# Engineering a nanobody against a DUF4224 domain-containing protein

The target was a DUF4224 domain-containing protein from Myxococcia.

Target sequence: MATLDQIDEAFNANFRQRSGPRQRAKLEALGQGNYRATYDGEKTEFPVREGATEMQLPGITRDPAMRLWEAVRKKRG

Starting nanobody, numbered sequentially along the chain: QVQLQESGGGTVQPGGSLKLSCSAAPESFRSLYLMGWFRQAPGQEREFVAGINLRSGSTYYADSVKGRFTISRDNAMNAVYLQMNSVKAEDTAVYYCAAYRYVYIDGGPLFDAYWGQGTQVTVSS

In silico complex, binder last:
Amino acid sequence: MATLDQIDEAFNANFRQRSGPRQRAKLEALGQGNYRATYDGEKTEFPVREGATEMQLPGITRDPAMRLWEAVRKKRG
Amino acid sequence: QVQLQESGGGTVQPGGSLKLSCSAAPESFRSLYLMGWFRQAPGQEREFVAGINLRSGSTYYADSVKGRFTISRDNAMNAVYLQMNSVKAEDTAVYYCAAYRYVYIDGGPLFDAYWGQGTQVTVSS
């Protein structure tokens, strides 16, 4: 079962690709397999299905990470 | 950052074979920790297929491909390969090369993820 730390690592591995090497979104668990990532006042929420393995996390977290970056980029114009 | 070059996709009959390649520039390749392949069918999340730890040589496979697919590396060519044997209709997808690179920033190691553009594999009867 994937841990918050593993989800955080995978999410931010994707997020830093767009946001830059020193940028880190804050990850928190919302319960019931749902997570929130926050950066620069923007947020996105996403599920991680029960039974997801660590090796699957890069694929699961890619789209949420891109959505968060798009929200941040749009805000900054 | 890291640019990944994918090749080898195409159409293959059920039971057939196909080999995918993914390469990077030499200096980029040396910095990579893990390389592998994910696949995505329409409406699905990117599904892990196979990976290789570039430091240890350890390989990892999704249960759905074990015994049929083999991941390998060629350090001289700065590349990894996915040999797909005994392919099935459910293997139809866009295949993405992915890589994790170590970075060391403020208080310890972190990882960055890099994705290729994708190559279509179609298994048609």
């Amino acid at each position: 079962m994937a841990t918050l730390d593993q989800i955080d690592e995978a999410f931010n591995a994707n997020f830093r690709q767009r946001s830059g090497p020193r940028q880190r979104a804050k990850l928190e668990a919302l319960g019931q397999g749902n997570y929130r990532a926050t950066y620069d006042g923007e947020k996105t929420e996403f599920p991680v299905r029960e039974g997801a393995t660590e090796m699957q996390l890069p694929g699961i977290t890619r789209d949420p990470a891109m959505r968060l970056w798009e929200a941040v980029r749009k805000k900054r114009g | 950052q890291v640019q990944l070059q994918e090749s080898g996709g195409g159409t293959v009959q059920p039971g057939g074979s196909l080999k995918l390649s993914c390469s990077a520039a030499p200096e980029s390749f040396r910095s990579l920790y893990l390389m592998g392949w994910f696949r995505q069918a329409p409406g699905q999340e990117r599904e892990f297929v196979a990976g290789i730890n570039l430091r240890s040589g350890s390989t990892y496979y999704a249960d759905s491909v074990k015994g049929r697919f083999t991941i390998s590396r060629d350090n001289a060519m700065n590349a990894v390969y996915l040999q797909m044997n005994s392919v099935k209709a459910e293997d139809t997808a866009v295949y993405y090369c992915a890589a994790y690179r170590y970075v060391y920033i403020d208080g310890g190691p972190l990882f960055d993820a890099y994705w290729g553009q994708g190559t279509q594999v179609t298994v048609s009867s």

Every structure and every effect on binding described here came from computation rather than experiment.

## Round 1: L110F+D112S

In the binder's CDR3 loop, Leu110 lay against target Arg16, and Asp112 formed a salt bridge with the same arginine. In this binder, L110F+D112S did not appreciably alter predicted binding.

The nanobody adopted a different pose, with Phe110 meeting target Arg16, Gln17 and Pro21, and Ser112 grazing Gln17. The ring's broader contact may have offset the lost charge pair. The starting sequence remained the working design.

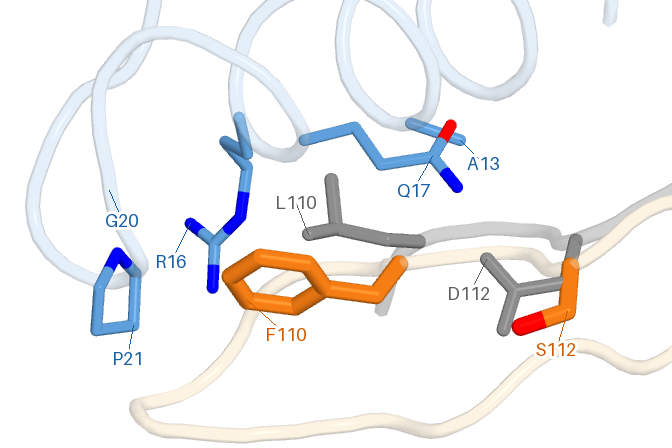
L110F+D112S near target Arg16, Gln17 and Pro21, with the old binder laid onto the new pose (old side chains gray, new ones orange, target residues blue). Each close-up shows one of several predicted models, with close polar atoms joined by dashes; the discussion ignores those that don't recur across predictions.

## Round 2: A98W

Binder Ala98, at the base of CDR3, had no persistent contact with the target. What A98W did to predicted binding was strengthen it greatly.

Trp98 reached target Met55 and Pro58. Elsewhere, binder Phe38 gained contact with target Gln56, while binder Ile105 left target Pro21. The large indole probably covered a nonpolar patch that a methyl group could not reach. This variant became the working design.

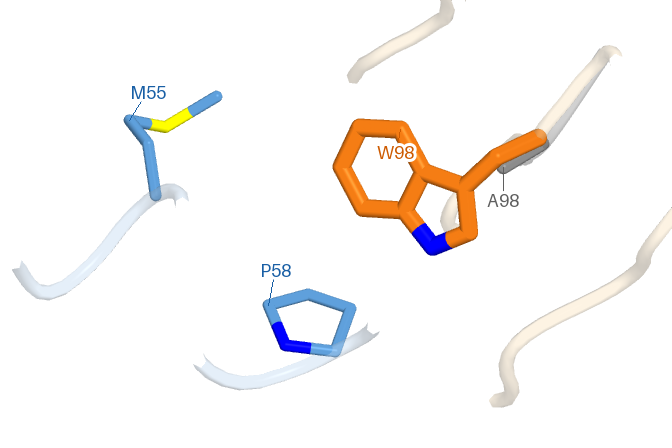
A98W beside target Met55 and Pro58.

## Round 3: Y100P+D112Y

Binder Tyr100 rested against target Ala13 and Pro58, while Asp112 paired with target Arg16. The computed outcome of Y100P+D112Y was a large loss of binding.

The variant could not be placed reliably on the target. Proline removes the aromatic ring and restricts the backbone, which may have distorted CDR3, although the tyrosine at position 112 could also have contributed. Neither replacement was kept.

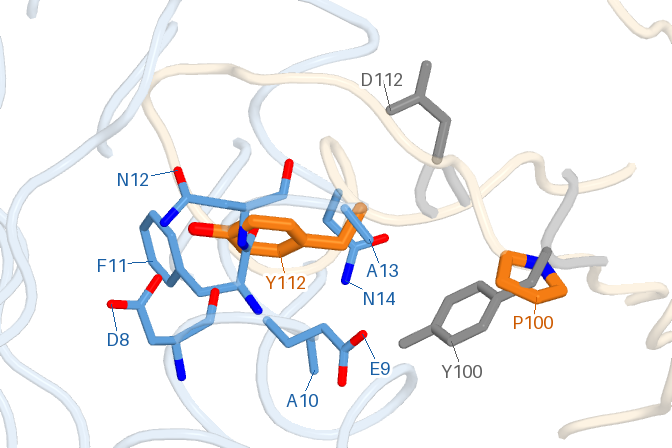
Y100P+D112Y laid onto the earlier pose, beside target Asp8 through Asn14.

## Round 4: L110S+Y114F

Binder Leu110 and Tyr114 contacted neighboring residues of a target helix, Arg16 and Gln17 respectively. In this binder, L110S+Y114F left modelled binding about the same.

Ser110 formed a hydrogen bond to target Arg16, and Phe114 only brushed Gln17. A polar contact apparently could stand in for packing at position 110, and the hydroxyl of Tyr114 seemed dispensable in this combination. The working design was unchanged.

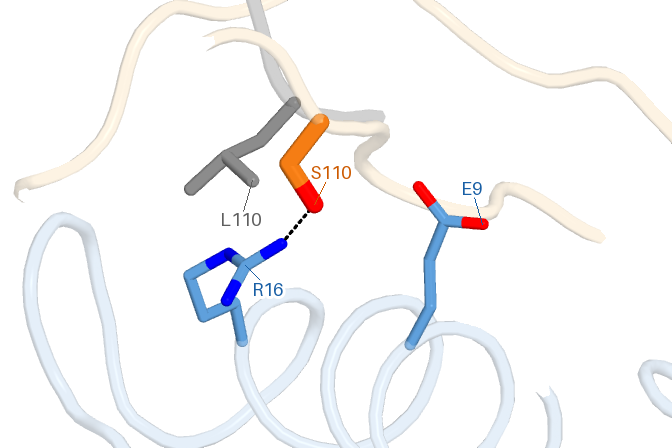
L110S with target Glu9 and Arg16.

## Round 5: W98A+V103P+D112P

Binder Trp98 covered target Met55 and Pro58, Val103 had no regular partner, and Asp112 held the salt bridge to target Arg16. What W98A+V103P+D112P did to computed binding was weaken it severely.

No dependable pose emerged. Reversing the gain of round 2 was probably costly, and the prolines, which lack a backbone amide hydrogen, may also have disturbed the loop. The variant was discarded.

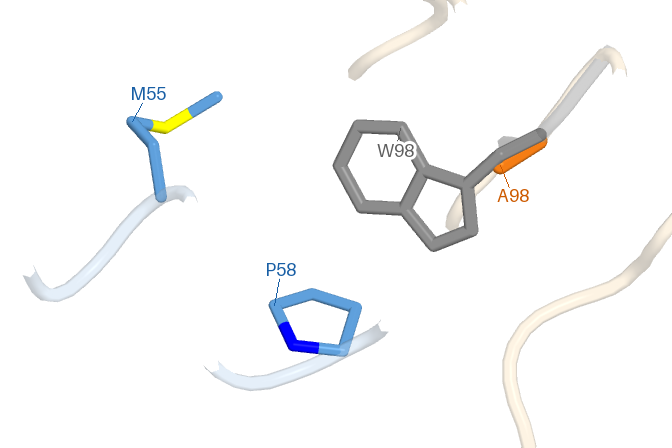
W98A laid onto the earlier pose, near target Met55 and Pro58.

## Round 6: Y100W

The ring of binder Tyr100 touched both Ala13 and Pro58 of the target. The predicted outcome of Y100W was no real change in binding.

Trp100 preserved those contacts and extended to target Glu9 and Ala10, while binder Ile105 regained target Pro21. The added contacts brought no advantage, suggesting that tyrosine already supplied the packing that mattered. Tyr100 stayed.

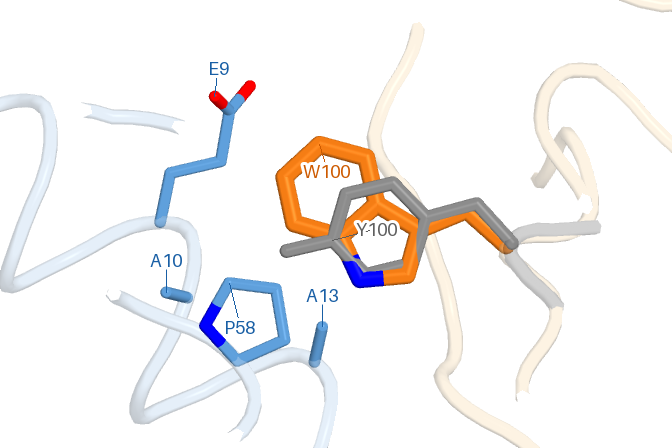
Y100W among target Glu9, Ala10, Ala13 and Pro58.

## Round 7: A113W

Binder Ala113 nestled against target Ala13 and Asn14, its backbone hydrogen-bonded to that of Ala13. In this binder, A113W sharply reduced predicted binding.

The modelled complex was too uncertain for contacts to be assigned. A hydrogen bond between backbones requires close approach, so there was probably too little room for an indole. The replacement that had helped at position 98 was rejected here.

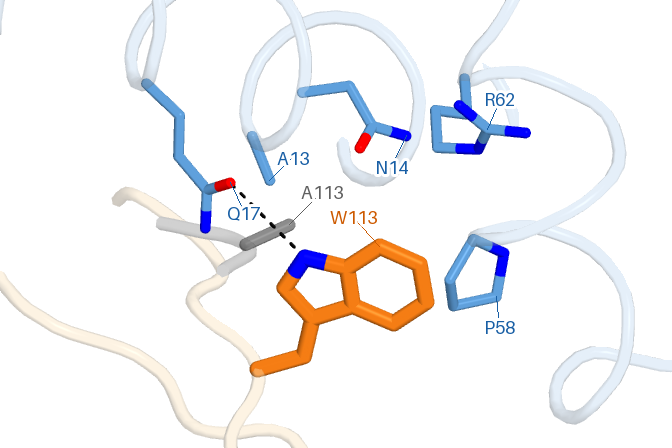
A113W with target Ala13, Asn14, Gln17, Pro58 and Arg62.

## Round 8: Y100L

Leucine took the place of binder Tyr100, whose ring spanned target Ala13 and Pro58. The effect of Y100L on modelled binding was to weaken it.

Leu100 made only glancing contact with target Ala13 and none with Pro58, although binder Ile105 returned to target Pro21. Since tryptophan had been tolerated, the position seemed to need the reach of an aromatic ring, beyond simple hydrophobicity. Tyr100 was retained.

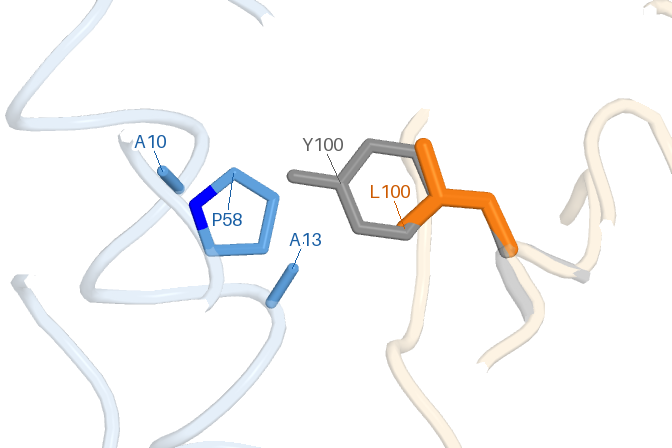
Y100L near target Ala10, Ala13 and Pro58.

## Round 9: A113N

Binder Ala113 sat close to target Ala13 and Asn14, with a backbone hydrogen bond to the former. The computed outcome of A113N was a loss of binding.

Asn113 kept these interactions and added hydrogen bonds to target Asn14 and, through backbone, Gln17. Binder Tyr100, however, exchanged its packing against target Ala13 and Pro58 for a hydrogen bond to Glu9. The larger residue may have pushed that ring aside, costing more than the new bonds returned. Ala113 stayed.

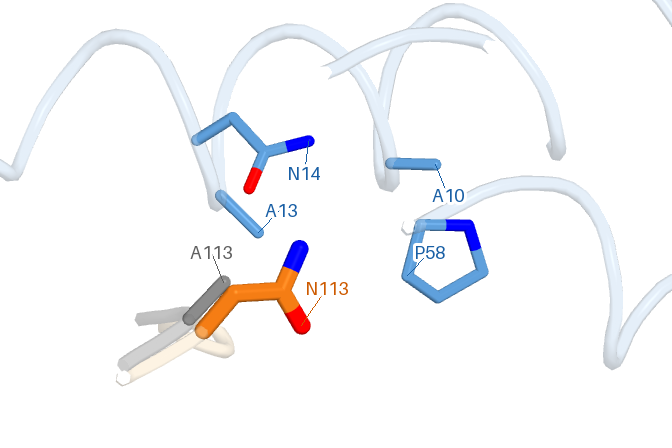
A113N with target Ala10, Ala13, Asn14 and Pro58.

## Round 10: F111W+A113V

Binder Phe111 made a backbone hydrogen bond with target Arg16, and Ala113 adjoined target Ala13 and Asn14. In this binder, F111W+A113V greatly reduced expected binding.

Trp111 kept the backbone bond and added packing and a hydrogen bond with target Glu9. Val113 gained a backbone hydrogen bond with target Gln17 but lost the one to Ala13. Binder Tyr100 also left target Ala13, and binder Arg46 left target Gly59. Crowding by the branched valine was plausible, though the two effects were not separated. Both replacements were dropped.

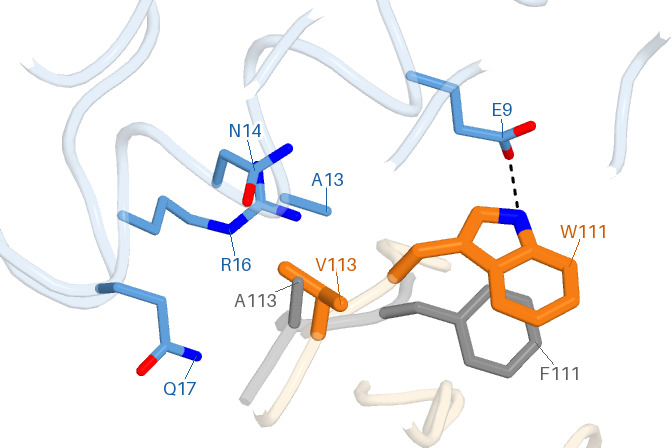
F111W+A113V beside target Glu9, Ala13, Asn14, Arg16 and Gln17.

## Round 11: Y114V

Binder Tyr114 leaned on target Gln17. What Y114V did to predicted binding was weaken it markedly.

Val114 had no lasting contact with the target. That alone hardly explained so large a loss, because phenylalanine had been tolerated in round 4 while scarcely reaching Gln17. An aromatic ring here may also have supported the shape of CDR3. The working design kept Tyr114.

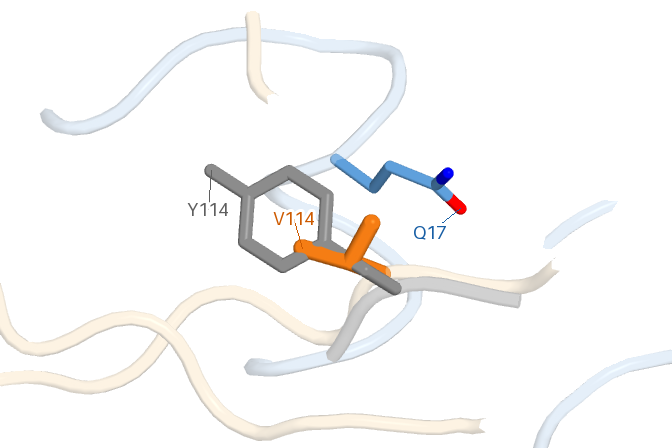
Y114V beside target Gln17.

## Round 12: S56R+Y60N+D112S

In the working design, Ser56 and Tyr60 of CDR2 had no consistent target contacts, while Asp112 paired with target Arg16. The predicted outcome of S56R+Y60N+D112S was a gain in binding.

Binder Arg56 found no steady partner, Asn60 brushed target Met55, and Ser112 lightly touched target Ala13 and Arg16. Binder Val103 gained contact with target Pro21. These contacts did not clearly explain the gain, and no single replacement could be credited, but the salt bridge was evidently dispensable. All three entered the working design.

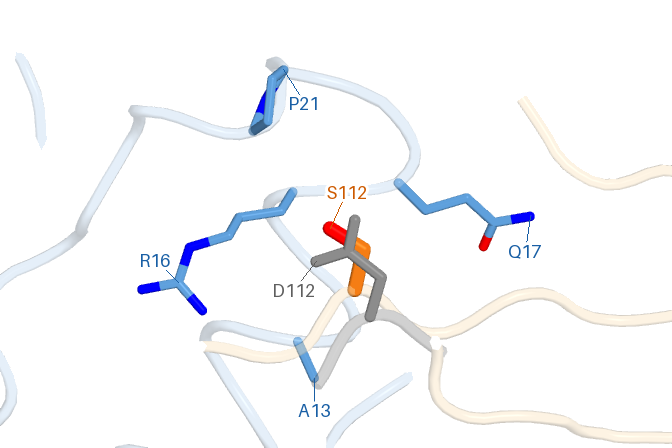
D112S with target Ala13, Arg16, Gln17 and Pro21.

## Round 13: F111I+A113E+Y114F

Binder Phe111 engaged target Glu9 and Arg16, Ala113 met target Ala13 and Asn14, and Tyr114 lay on target Gln17. In this binder, F111I+A113E+Y114F reduced computed binding drastically.

No reliable arrangement of the complex was found. Earlier rounds cast suspicion on the larger, charged residue at position 113, but removal of the Phe111 ring might also have mattered. None of the replacements was carried forward.

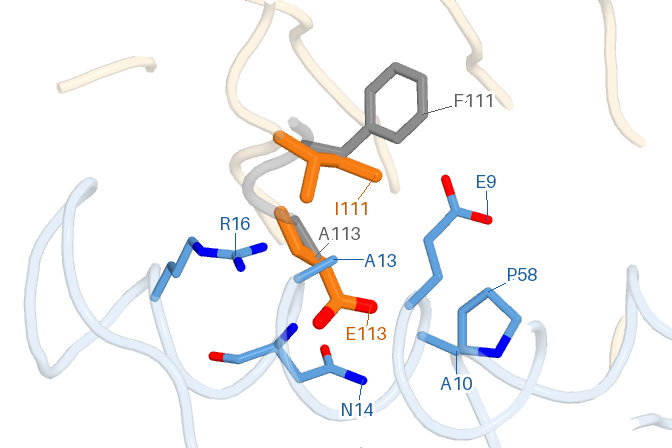
F111I+A113E laid onto the earlier pose, near target Glu9, Ala13, Asn14 and Arg16.

## Round 14: L110F+S112T

Binder Leu110 rested on target Arg16, while Ser112 only skimmed target Ala13 and Arg16. What L110F+S112T did to modelled binding was strengthen it.

Phe110 maintained the contact with target Arg16, and Thr112 settled against Arg16 and Gln17, although binder Val103 left target Pro21. Threonine's extra methyl group may have improved the fit, and aromatic rings can interact favorably with arginine. Neither replacement was tested alone, and both joined the working design.

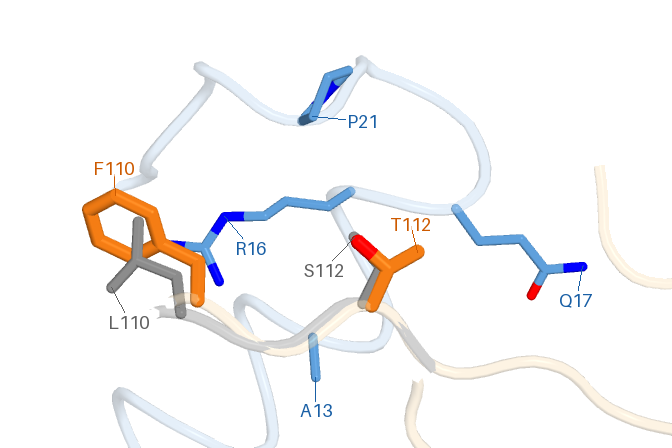
L110F+S112T with target Ala13, Arg16, Gln17 and Pro21.

## Round 15: Y100F+I105D+F111E

Binder Tyr100 contacted target Ala13 and Pro58, Ile105 lay against target Arg22, and Phe111 engaged target Glu9 and Arg16. The outcome of Y100F+I105D+F111E was a large predicted loss of binding.

The pose could not be established. Phe100 preserved an aromatic ring, whereas the other replacements exchanged nonpolar surfaces for charges, and Glu111 may have been repelled by target Glu9. The individual effects remained unresolved, and the variant was set aside.

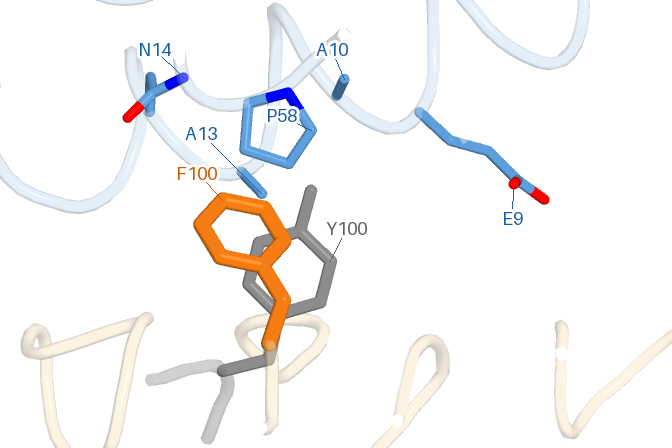
Y100F among target Glu9, Ala10, Ala13, Asn14 and Pro58.

## Round 16: Y100D

Binder Tyr100 still bridged target Ala13 and Pro58. In this binder, Y100D greatly reduced predicted binding.

The calculation gave no trustworthy pose. Aspartate probably lacked the reach of tyrosine or tryptophan, as leucine had, and also brought a charge to a nonpolar patch near target Glu9. The working design was unchanged.

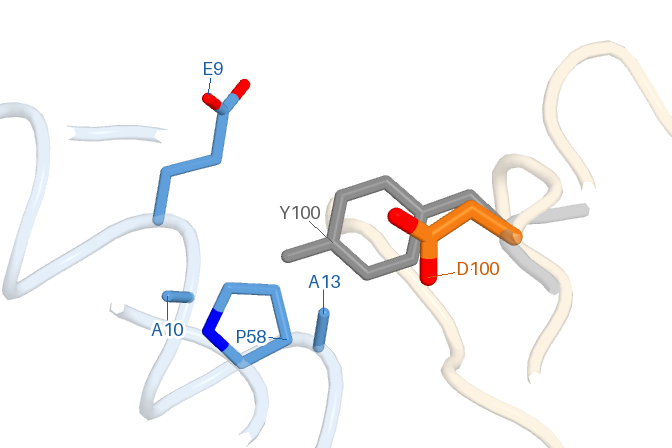
Y100D laid onto the earlier pose, beside target Glu9, Ala10, Ala13 and Pro58.

## Round 17: F110Y+A113E

Binder Phe110 lay on target Arg16, and Ala113 fitted against target Ala13 and Asn14. The effect of F110Y+A113E on computed binding was to weaken it severely.

The binder's placement was again uncertain. Position 110 had accepted varied side chains, whereas every variant that enlarged Ala113 had fared worse, making glutamate the likelier cause. Neither replacement was adopted.

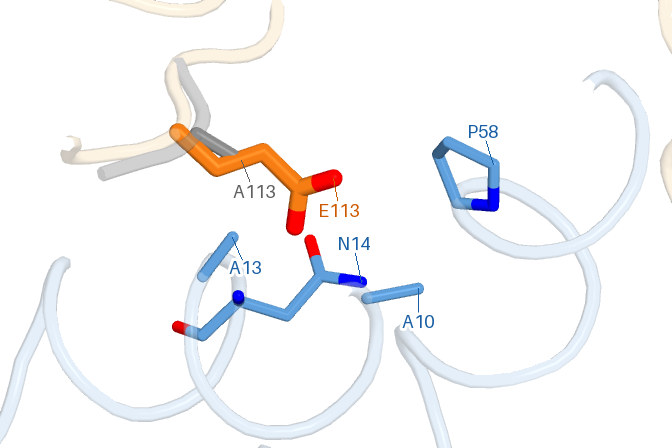
A113E laid onto the earlier pose, near target Ala10, Ala13, Asn14 and Pro58.

## The final design and what the target favored

The best design was that of round 14, carrying S56R+Y60N+A98W+L110F+D112T relative to the start. Its predicted binding was far better than that of the starting nanobody, and its interface was modelled with confidence.

Final sequence: QVQLQESGGGTVQPGGSLKLSCSAAPESFRSLYLMGWFRQAPGQEREFVAGINLRRGSTNYADSVKGRFTISRDNAMNAVYLQMNSVKAEDTAVYYCWAYRYVYIDGGPFFTAYWGQGTQVTVSS

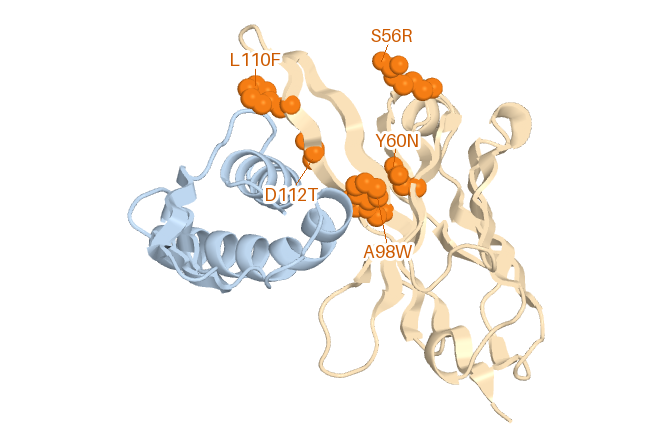
The final complex, with the target pale blue, the binder pale orange and side chains that differ from the start as orange spheres.

The predictions favored a binder that covered two helical stretches of the target. Along the stretch from Met55 to Arg62, the framework supplied aromatic packing through Phe38, Phe48 and Trp115, together with contact from Arg46. Binder Trp115 also hydrogen-bonded to target Asn14, and binder Glu45 formed a salt bridge with target Arg49. These positions were never varied. The clearest gain came from adding Trp98 against target Pro58. Binder position 100, which touched both stretches, favored tyrosine or tryptophan over leucine or aspartate.

Along the target helix from Glu9 to Gln17, the predictions favored a close fit by CDR3: a small alanine at 113 with its backbone bond to target Ala13, and an aromatic ring at 114. Phe111 was best retained, although it was never replaced alone. Positions 110 and 112 were more tolerant, and the best design placed phenylalanine and threonine against target Arg16 without a salt bridge.

The changes to avoid, according to the predictions, were added bulk at 113 and loss of the rings at 98, 100 or 114. Combinations that put prolines into CDR3, or acidic residues at its nonpolar contacts, also fared poorly. Extra hydrogen bonds brought no predicted benefit when existing packing was lost along the way.